The target is Type IV secretion protein Rhs from Lysobacter, possibly a single domain of it.

Target sequence: MATKAEDRGLTSGEVAMLRQVFGSSVDYSAVKLHNHGYWMLFGFQPDDTATAPNGEIYLPAELFKADFSLEMDVHKRLLVHEMTHVWQYQLGYPVKRVRAPRPRMSYAYTLAVGRKLRDYNMEAQGNILADYFLVKFRNAQNEVYEARYARYPNVLPLYESVLAPFIANPAETTNLPQVTE

Starting minibinder: QLTPGMTRKEALEVVYELIIEFMDEDVPPPLTEEEKRKFKESWESGEDPEFSYEELESMVRRLLKAKQ

Every structure and outcome here is a computed prediction, and none comes from a binding experiment.

## Trial 1: Both helices and a loop

How does the starting binder respond to I19T/M23F/F39I/D48H?

Prediction: It underperforms by a wide margin in silico, with no reliable pose. Originally, binder M23 in helix 1 lies against target Y38, M40, L41 and K96, and F39 in helix 2 meets target F44. Disturbing these nonpolar contacts may be costly, but no single replacement can be blamed.

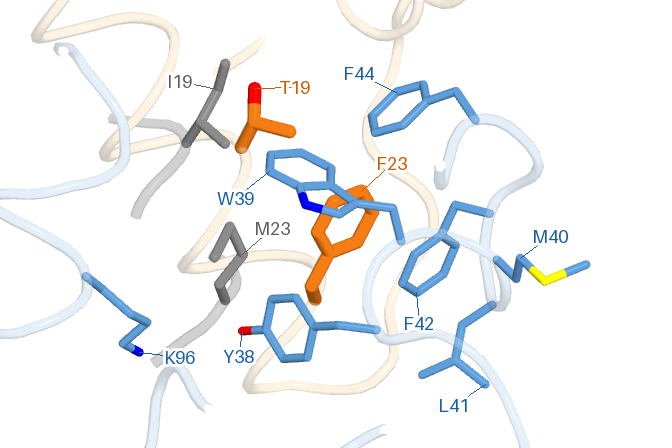
M23F and I19T near target Y38, M40, L41 and K96, with old side chains gray, new ones orange and target residues blue. In every panel, a dashed line is a polar contact in that particular model; a bond that most other predictions lack is treated as absent in the text.

## Trial 2: Position 16

What does Y16W do in helix 1?

Prediction: Computed affinity increases, making this the current lead. Tryptophan keeps tyrosine's contacts with target A100 and P101 and reaches target F44, while binder M23 picks up target F42. The broader ring probably covers more nonpolar surface.

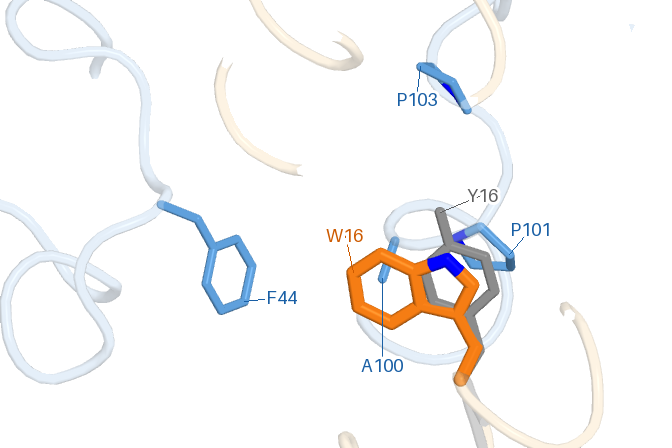
Y16W with target F44, A100 and P101.

## Trial 3: Position 46

What follows from G46P, in the loop after helix 2?

Prediction: Modelled affinity decreases sharply, and no dependable pose emerges. The glycine only grazes target P103 and R104, so the likelier cause is proline's ring constraining the loop's backbone.

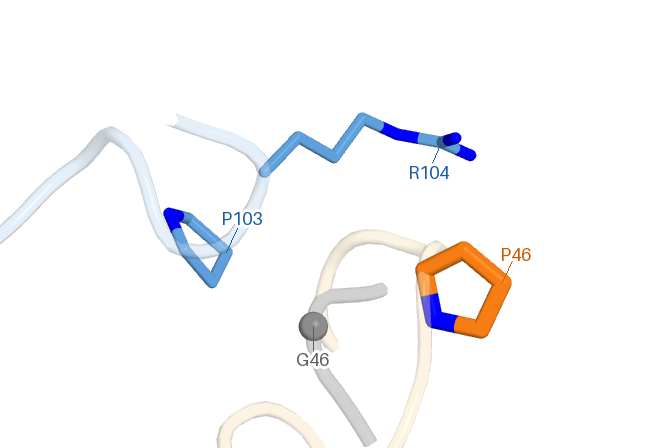
G46P laid onto the earlier pose, beside target P103 and R104.

## Trial 4: Positions 40 and 47

How does K40Q/E47T compare with the current lead?

Prediction: The pair outperforms it in silico and is carried forward. Binder K40 and E47 give up salt bridges to target D47 and R104. Instead, Q40's amide hydrogen-bonds to the backbone of target Q45, and binder K36 bonds to that of target G43. Binder W16 trades target F44 for W39. Backbone bonds may be worth more here than those charge pairs.

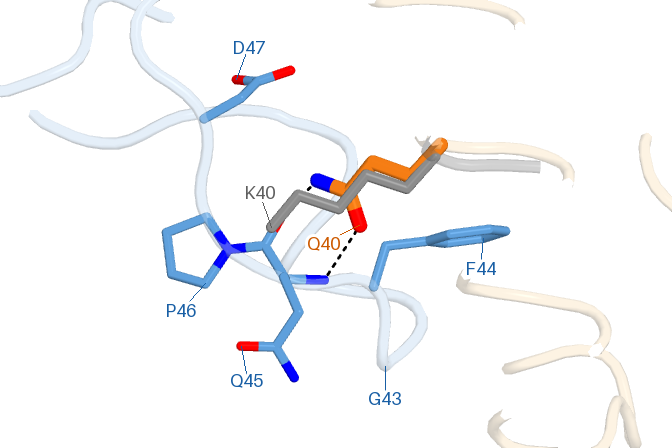
K40Q with target F44, Q45 and D47.

## Trial 5: Positions 20, 23, 40 and 48

Where does I20Q/M23W/Q40I/D48A leave the binder?

Prediction: It badly underperforms in silico and cannot be placed with confidence. Binder I20, which rests on target K96 and R97, turns polar, and position 23 grows bulky. Isoleucine cannot supply Q40's side-chain hydrogen bond, nor alanine D48's salt bridge to target R104. Any of these could contribute.

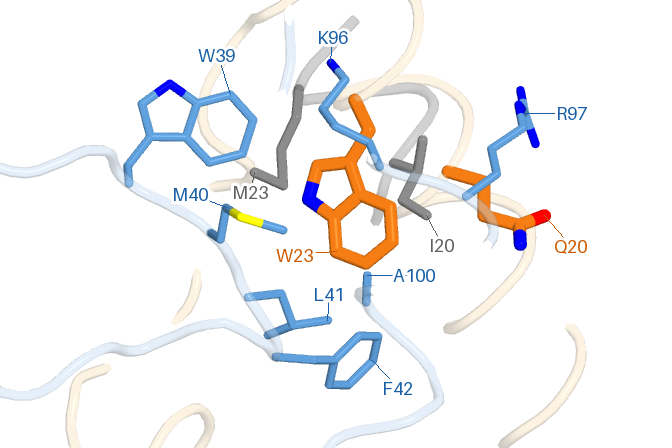
M23W and I20Q near target W39, F42, K96 and R97.

## Trial 6: Position 48

What is the effect of D48Y alone?

Prediction: Expected affinity is about unchanged, so the current lead stays. The loop exchanges its salt bridge to target R104 for ring packing against P103 and R104, and binder M23 loses target Y38. Gains and losses appear to cancel.

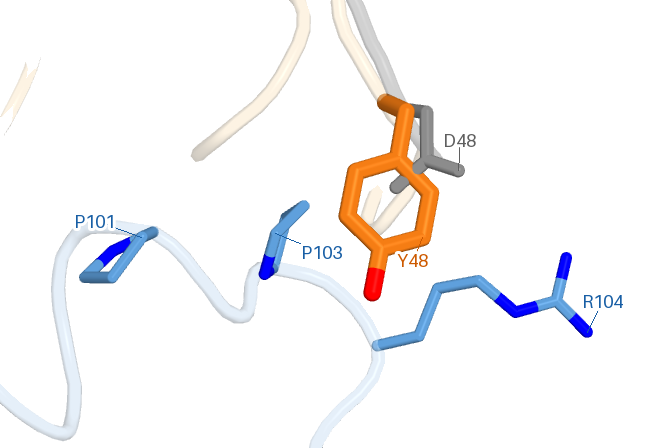
D48Y with target P103 and R104.

## Trial 7: Positions 20, 29, 36 and 48

How does I20F/P29L/K36S/D48E fare?

Prediction: A large decrease in predicted affinity follows. Binder F20 contacts target R97 and P101 but leaves K96, and L29 loses proline's close fit against target F42. Binder S36 drops the bond to target G43, and E48, though still acidic, scarcely reaches target R104. The damage seems spread across the interface.

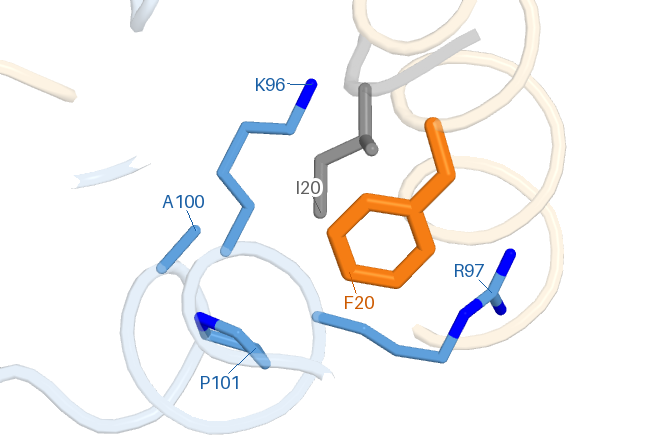
I20F with target K96, R97 and P101.

## Trial 8: Positions 24, 36 and 40

What happens with D24S/K36R/Q40H?

Prediction: The variant heavily underperforms in silico, leaving its pose uncertain. Serine cannot keep D24's salt bridge to target K96, and the other replacements reshape the side chains bonded to the target backbone at G43 and Q45. Polarity alone may not suffice.

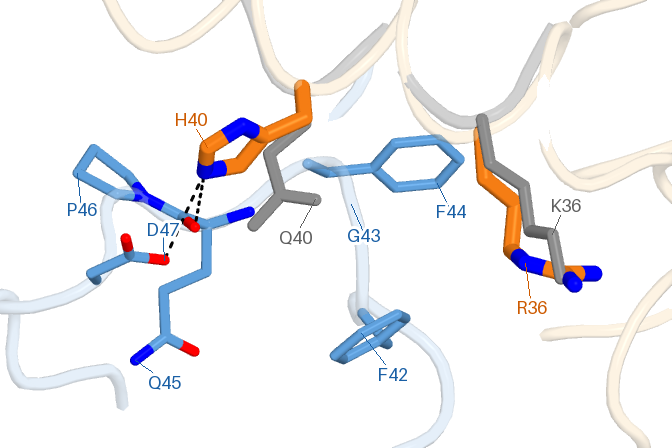
Q40H and K36R near target G43, F44 and Q45.

## Trial 9: Position 24

What does the extra methylene of D24E do?

Prediction: Modelled affinity decreases. The helix 1 acid still forms a salt bridge, but with target R97 instead of K96. Aspartate's shorter reach apparently selects the more useful partner.

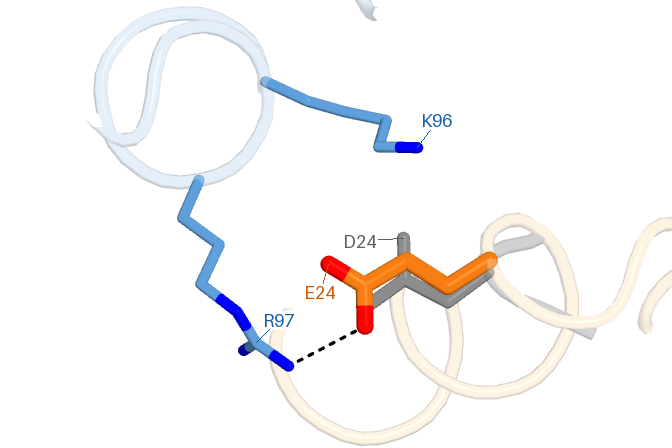
D24E with target K96 and R97.

## Trial 10: Positions 23, 26 and 39

What comes of M23L/D26E/F39I?

Prediction: This set outperforms the current lead in silico and replaces it. Binder L23 keeps target W39 and F42 and exchanges Y38 for K96. Binder I39 settles against target F44, which the phenylalanine now only brushes, and binder L31 joins it, although W16 loses target W39. Loop residue 26 stays peripheral. Branched aliphatic side chains plausibly fit this aromatic patch well, though none is tested alone.

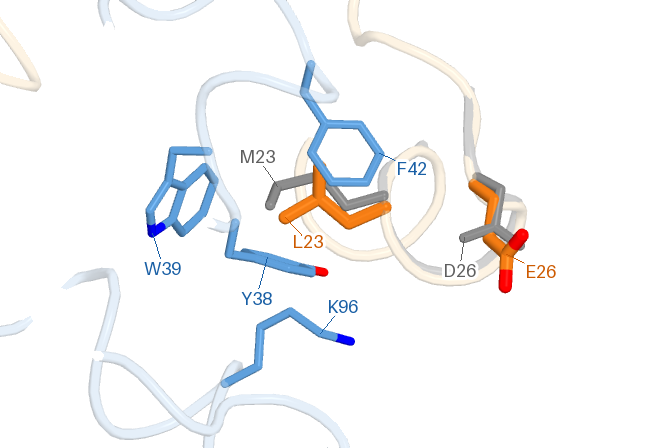
M23L and D26E near target W39, F42 and K96.

## Trial 11: Positions 39, 40 and 48

How much does I39L/Q40N/D48N change?

Prediction: Computed affinity decreases steeply. Binder L39 still meets target F44 and N40 still bonds to target Q45, but N48 lacks the charge for a salt bridge with target R104, and binder K36 loses its bond to target G43. Chemically modest replacements may add up.

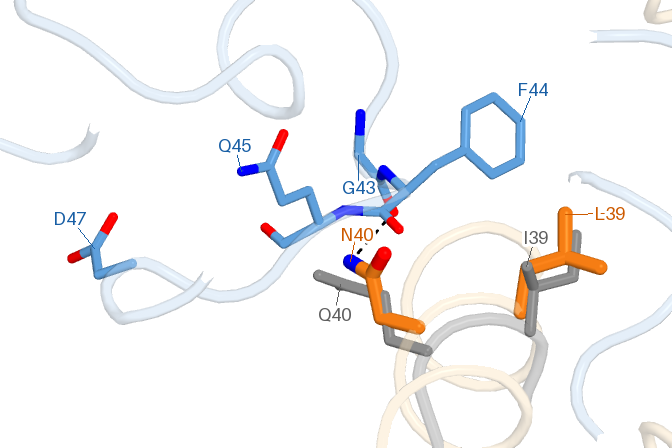
Q40N and I39L with target G43, F44 and Q45.

## Trial 12: Position 16

Ring or branched chain: what does W16I show?

Prediction: Isoleucine underperforms greatly in silico. It still touches target A100 and P101, but binder L23 loses target K96, and binder W43 exchanges packing on target F44 for A100. The large ring may help seat its neighbours.

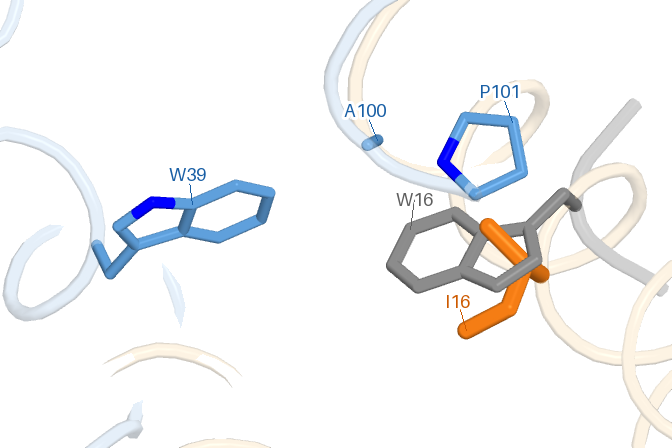
W16I with target W39, A100 and P101.

## Trial 13: Positions 17 and 36

What results from E17R/K36L?

Prediction: Expected affinity decreases markedly, with no trustworthy pose. Arginine in helix 1 brings a like charge near target R97, and leucine in helix 2 lacks lysine's amine for bonding to target G43. Either could be responsible.

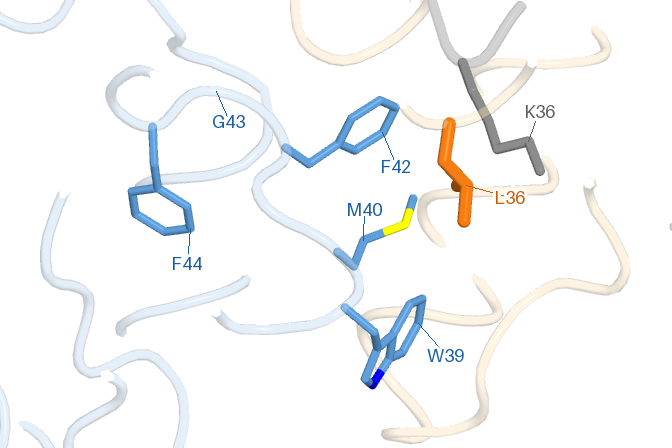
K36L near target F42, G43 and F44.

## Trial 14: Positions 4, 25, 46 and 48

How does P4E/E25D/G46M/D48Y perform?

Prediction: Modelled affinity increases, and this becomes the current lead. Binder M46 lies against target R104 and hydrogen-bonds to it through its own backbone. Binder Y48 swaps the salt bridge for packing on target P103 and R104, and W16 regains target W39. Since D48Y alone was neutral earlier and positions 4 and 25 make no lasting contact, M46 is a plausible but unproven contributor.

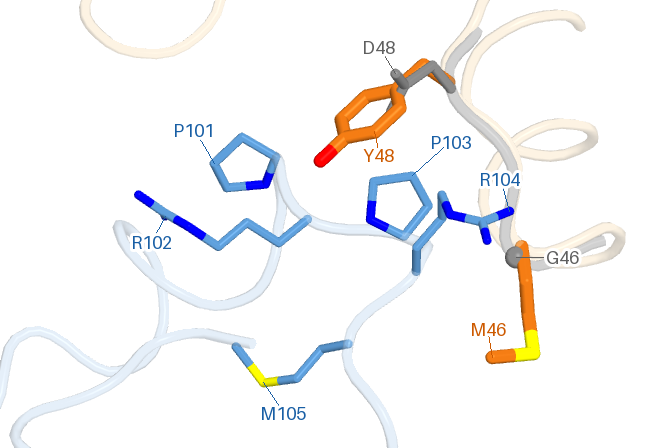
D48Y and G46M with target P103 and R104.

## Trial 15: Helix 2

What does E33D/K36R/Q40R bring?

Prediction: It falls far behind the current lead in silico. Binder R36 bonds to the backbone of target F42 instead of G43, R40 touches target Q45 without a hydrogen bond, and D33 makes no stable contact. Binder W43 also slips off target W39 and F44, suggesting that the bulkier arginines unsettle helix 2.

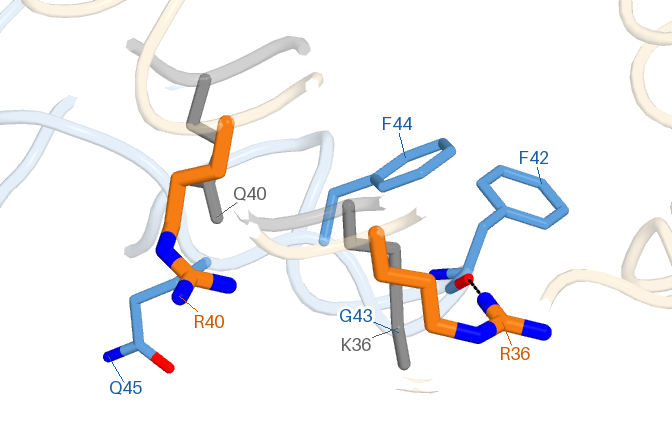
Q40R and K36R with target F42, G43, F44 and Q45.

## Trial 16: Positions 16, 24, 39 and 48

What is the outcome of W16Y/D24E/I39F/Y48E?

Prediction: Computed affinity decreases substantially, and the binder shifts on the target. Binder Y16 misses target W39, E24 again turns to target R97, F39 leaves target F44, and E48 loses tyrosine's packing. New contacts, including a hydrogen bond from binder E26 to target Y38, seem not to compensate.

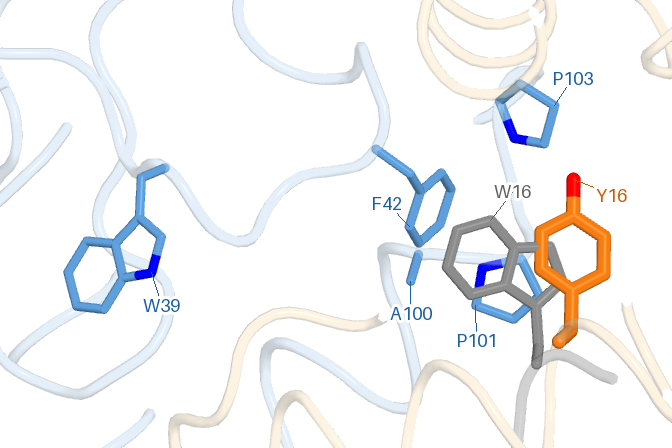
W16Y with target W39, A100 and P101.

## Trial 17: Position 26

What does reversing a loop charge with E26R do?

Prediction: The two designs perform about equally in silico, and E26 stays. Either side chain just skims target F42, which probably explains the indifference.

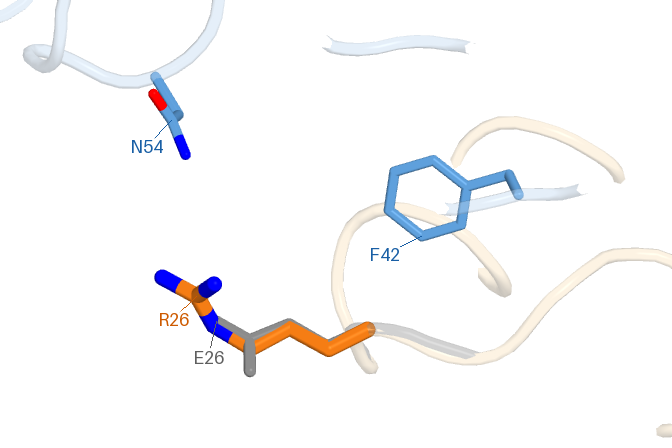
E26R near target F42 and N54.

## Trial 18: Positions 20, 23, 43 and 46

How does the binder take I20Y/L23I/W43F/M46F?

Prediction: Expected affinity decreases severely, and no convincing pose is found. All four positions contact the target in the current lead. Binder W43, for example, rests on target W39 and F44 and bonds to the backbone of A100, and phenylalanine lacks its ring NH. The individual effects cannot be separated.

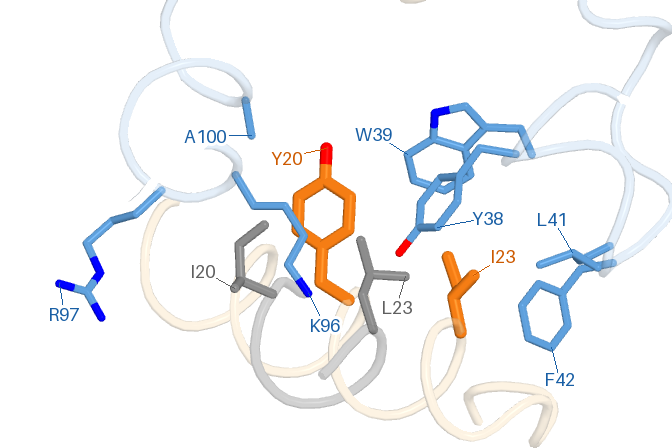
L23I and I20Y near target W39, F42, K96 and R97.

## What the predictions favor

The best design comes from trial 14 and far outperforms the start in silico, with a confidently modelled interface. It carries P4E/Y16W/M23L/E25D/D26E/F39I/K40Q/G46M/E47T/D48Y.

Final sequence: QLTEGMTRKEALEVVWELIIEFLDDEVPPPLTEEEKRKIQESWESMTYPEFSYEELESMVRRLLKAKQ

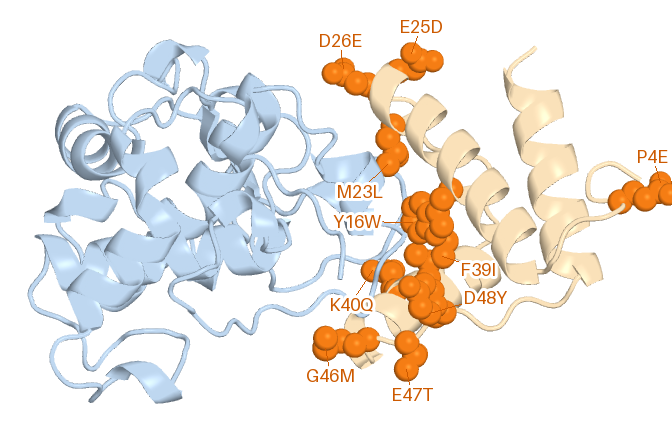
The final complex, with the target pale blue, the binder pale orange and side chains that differ from the start as orange spheres.

The predictions favor nonpolar cover for target W39, F42, F44, A100 and P101, supplied by binder tryptophans at 16 and 43, aliphatic L23, L31 and I39, and prolines at 28 and 29. Target K96 and R97 suit binder I20 against their stalks, with D24 and E17 as their respective charge partners. The target backbone at G43 and Q45 takes hydrogen bonds from binder K36 and Q40, while target R104 accommodates packing from binder M46 and Y48.

Single replacements argue against a smaller side chain at binder position 16, a longer acid at 24 and proline at 46. More tentatively, because they appear only in combinations, the predictions disfavor aromatic rings at 20 and 23 and arginine at 17, 36 and 40.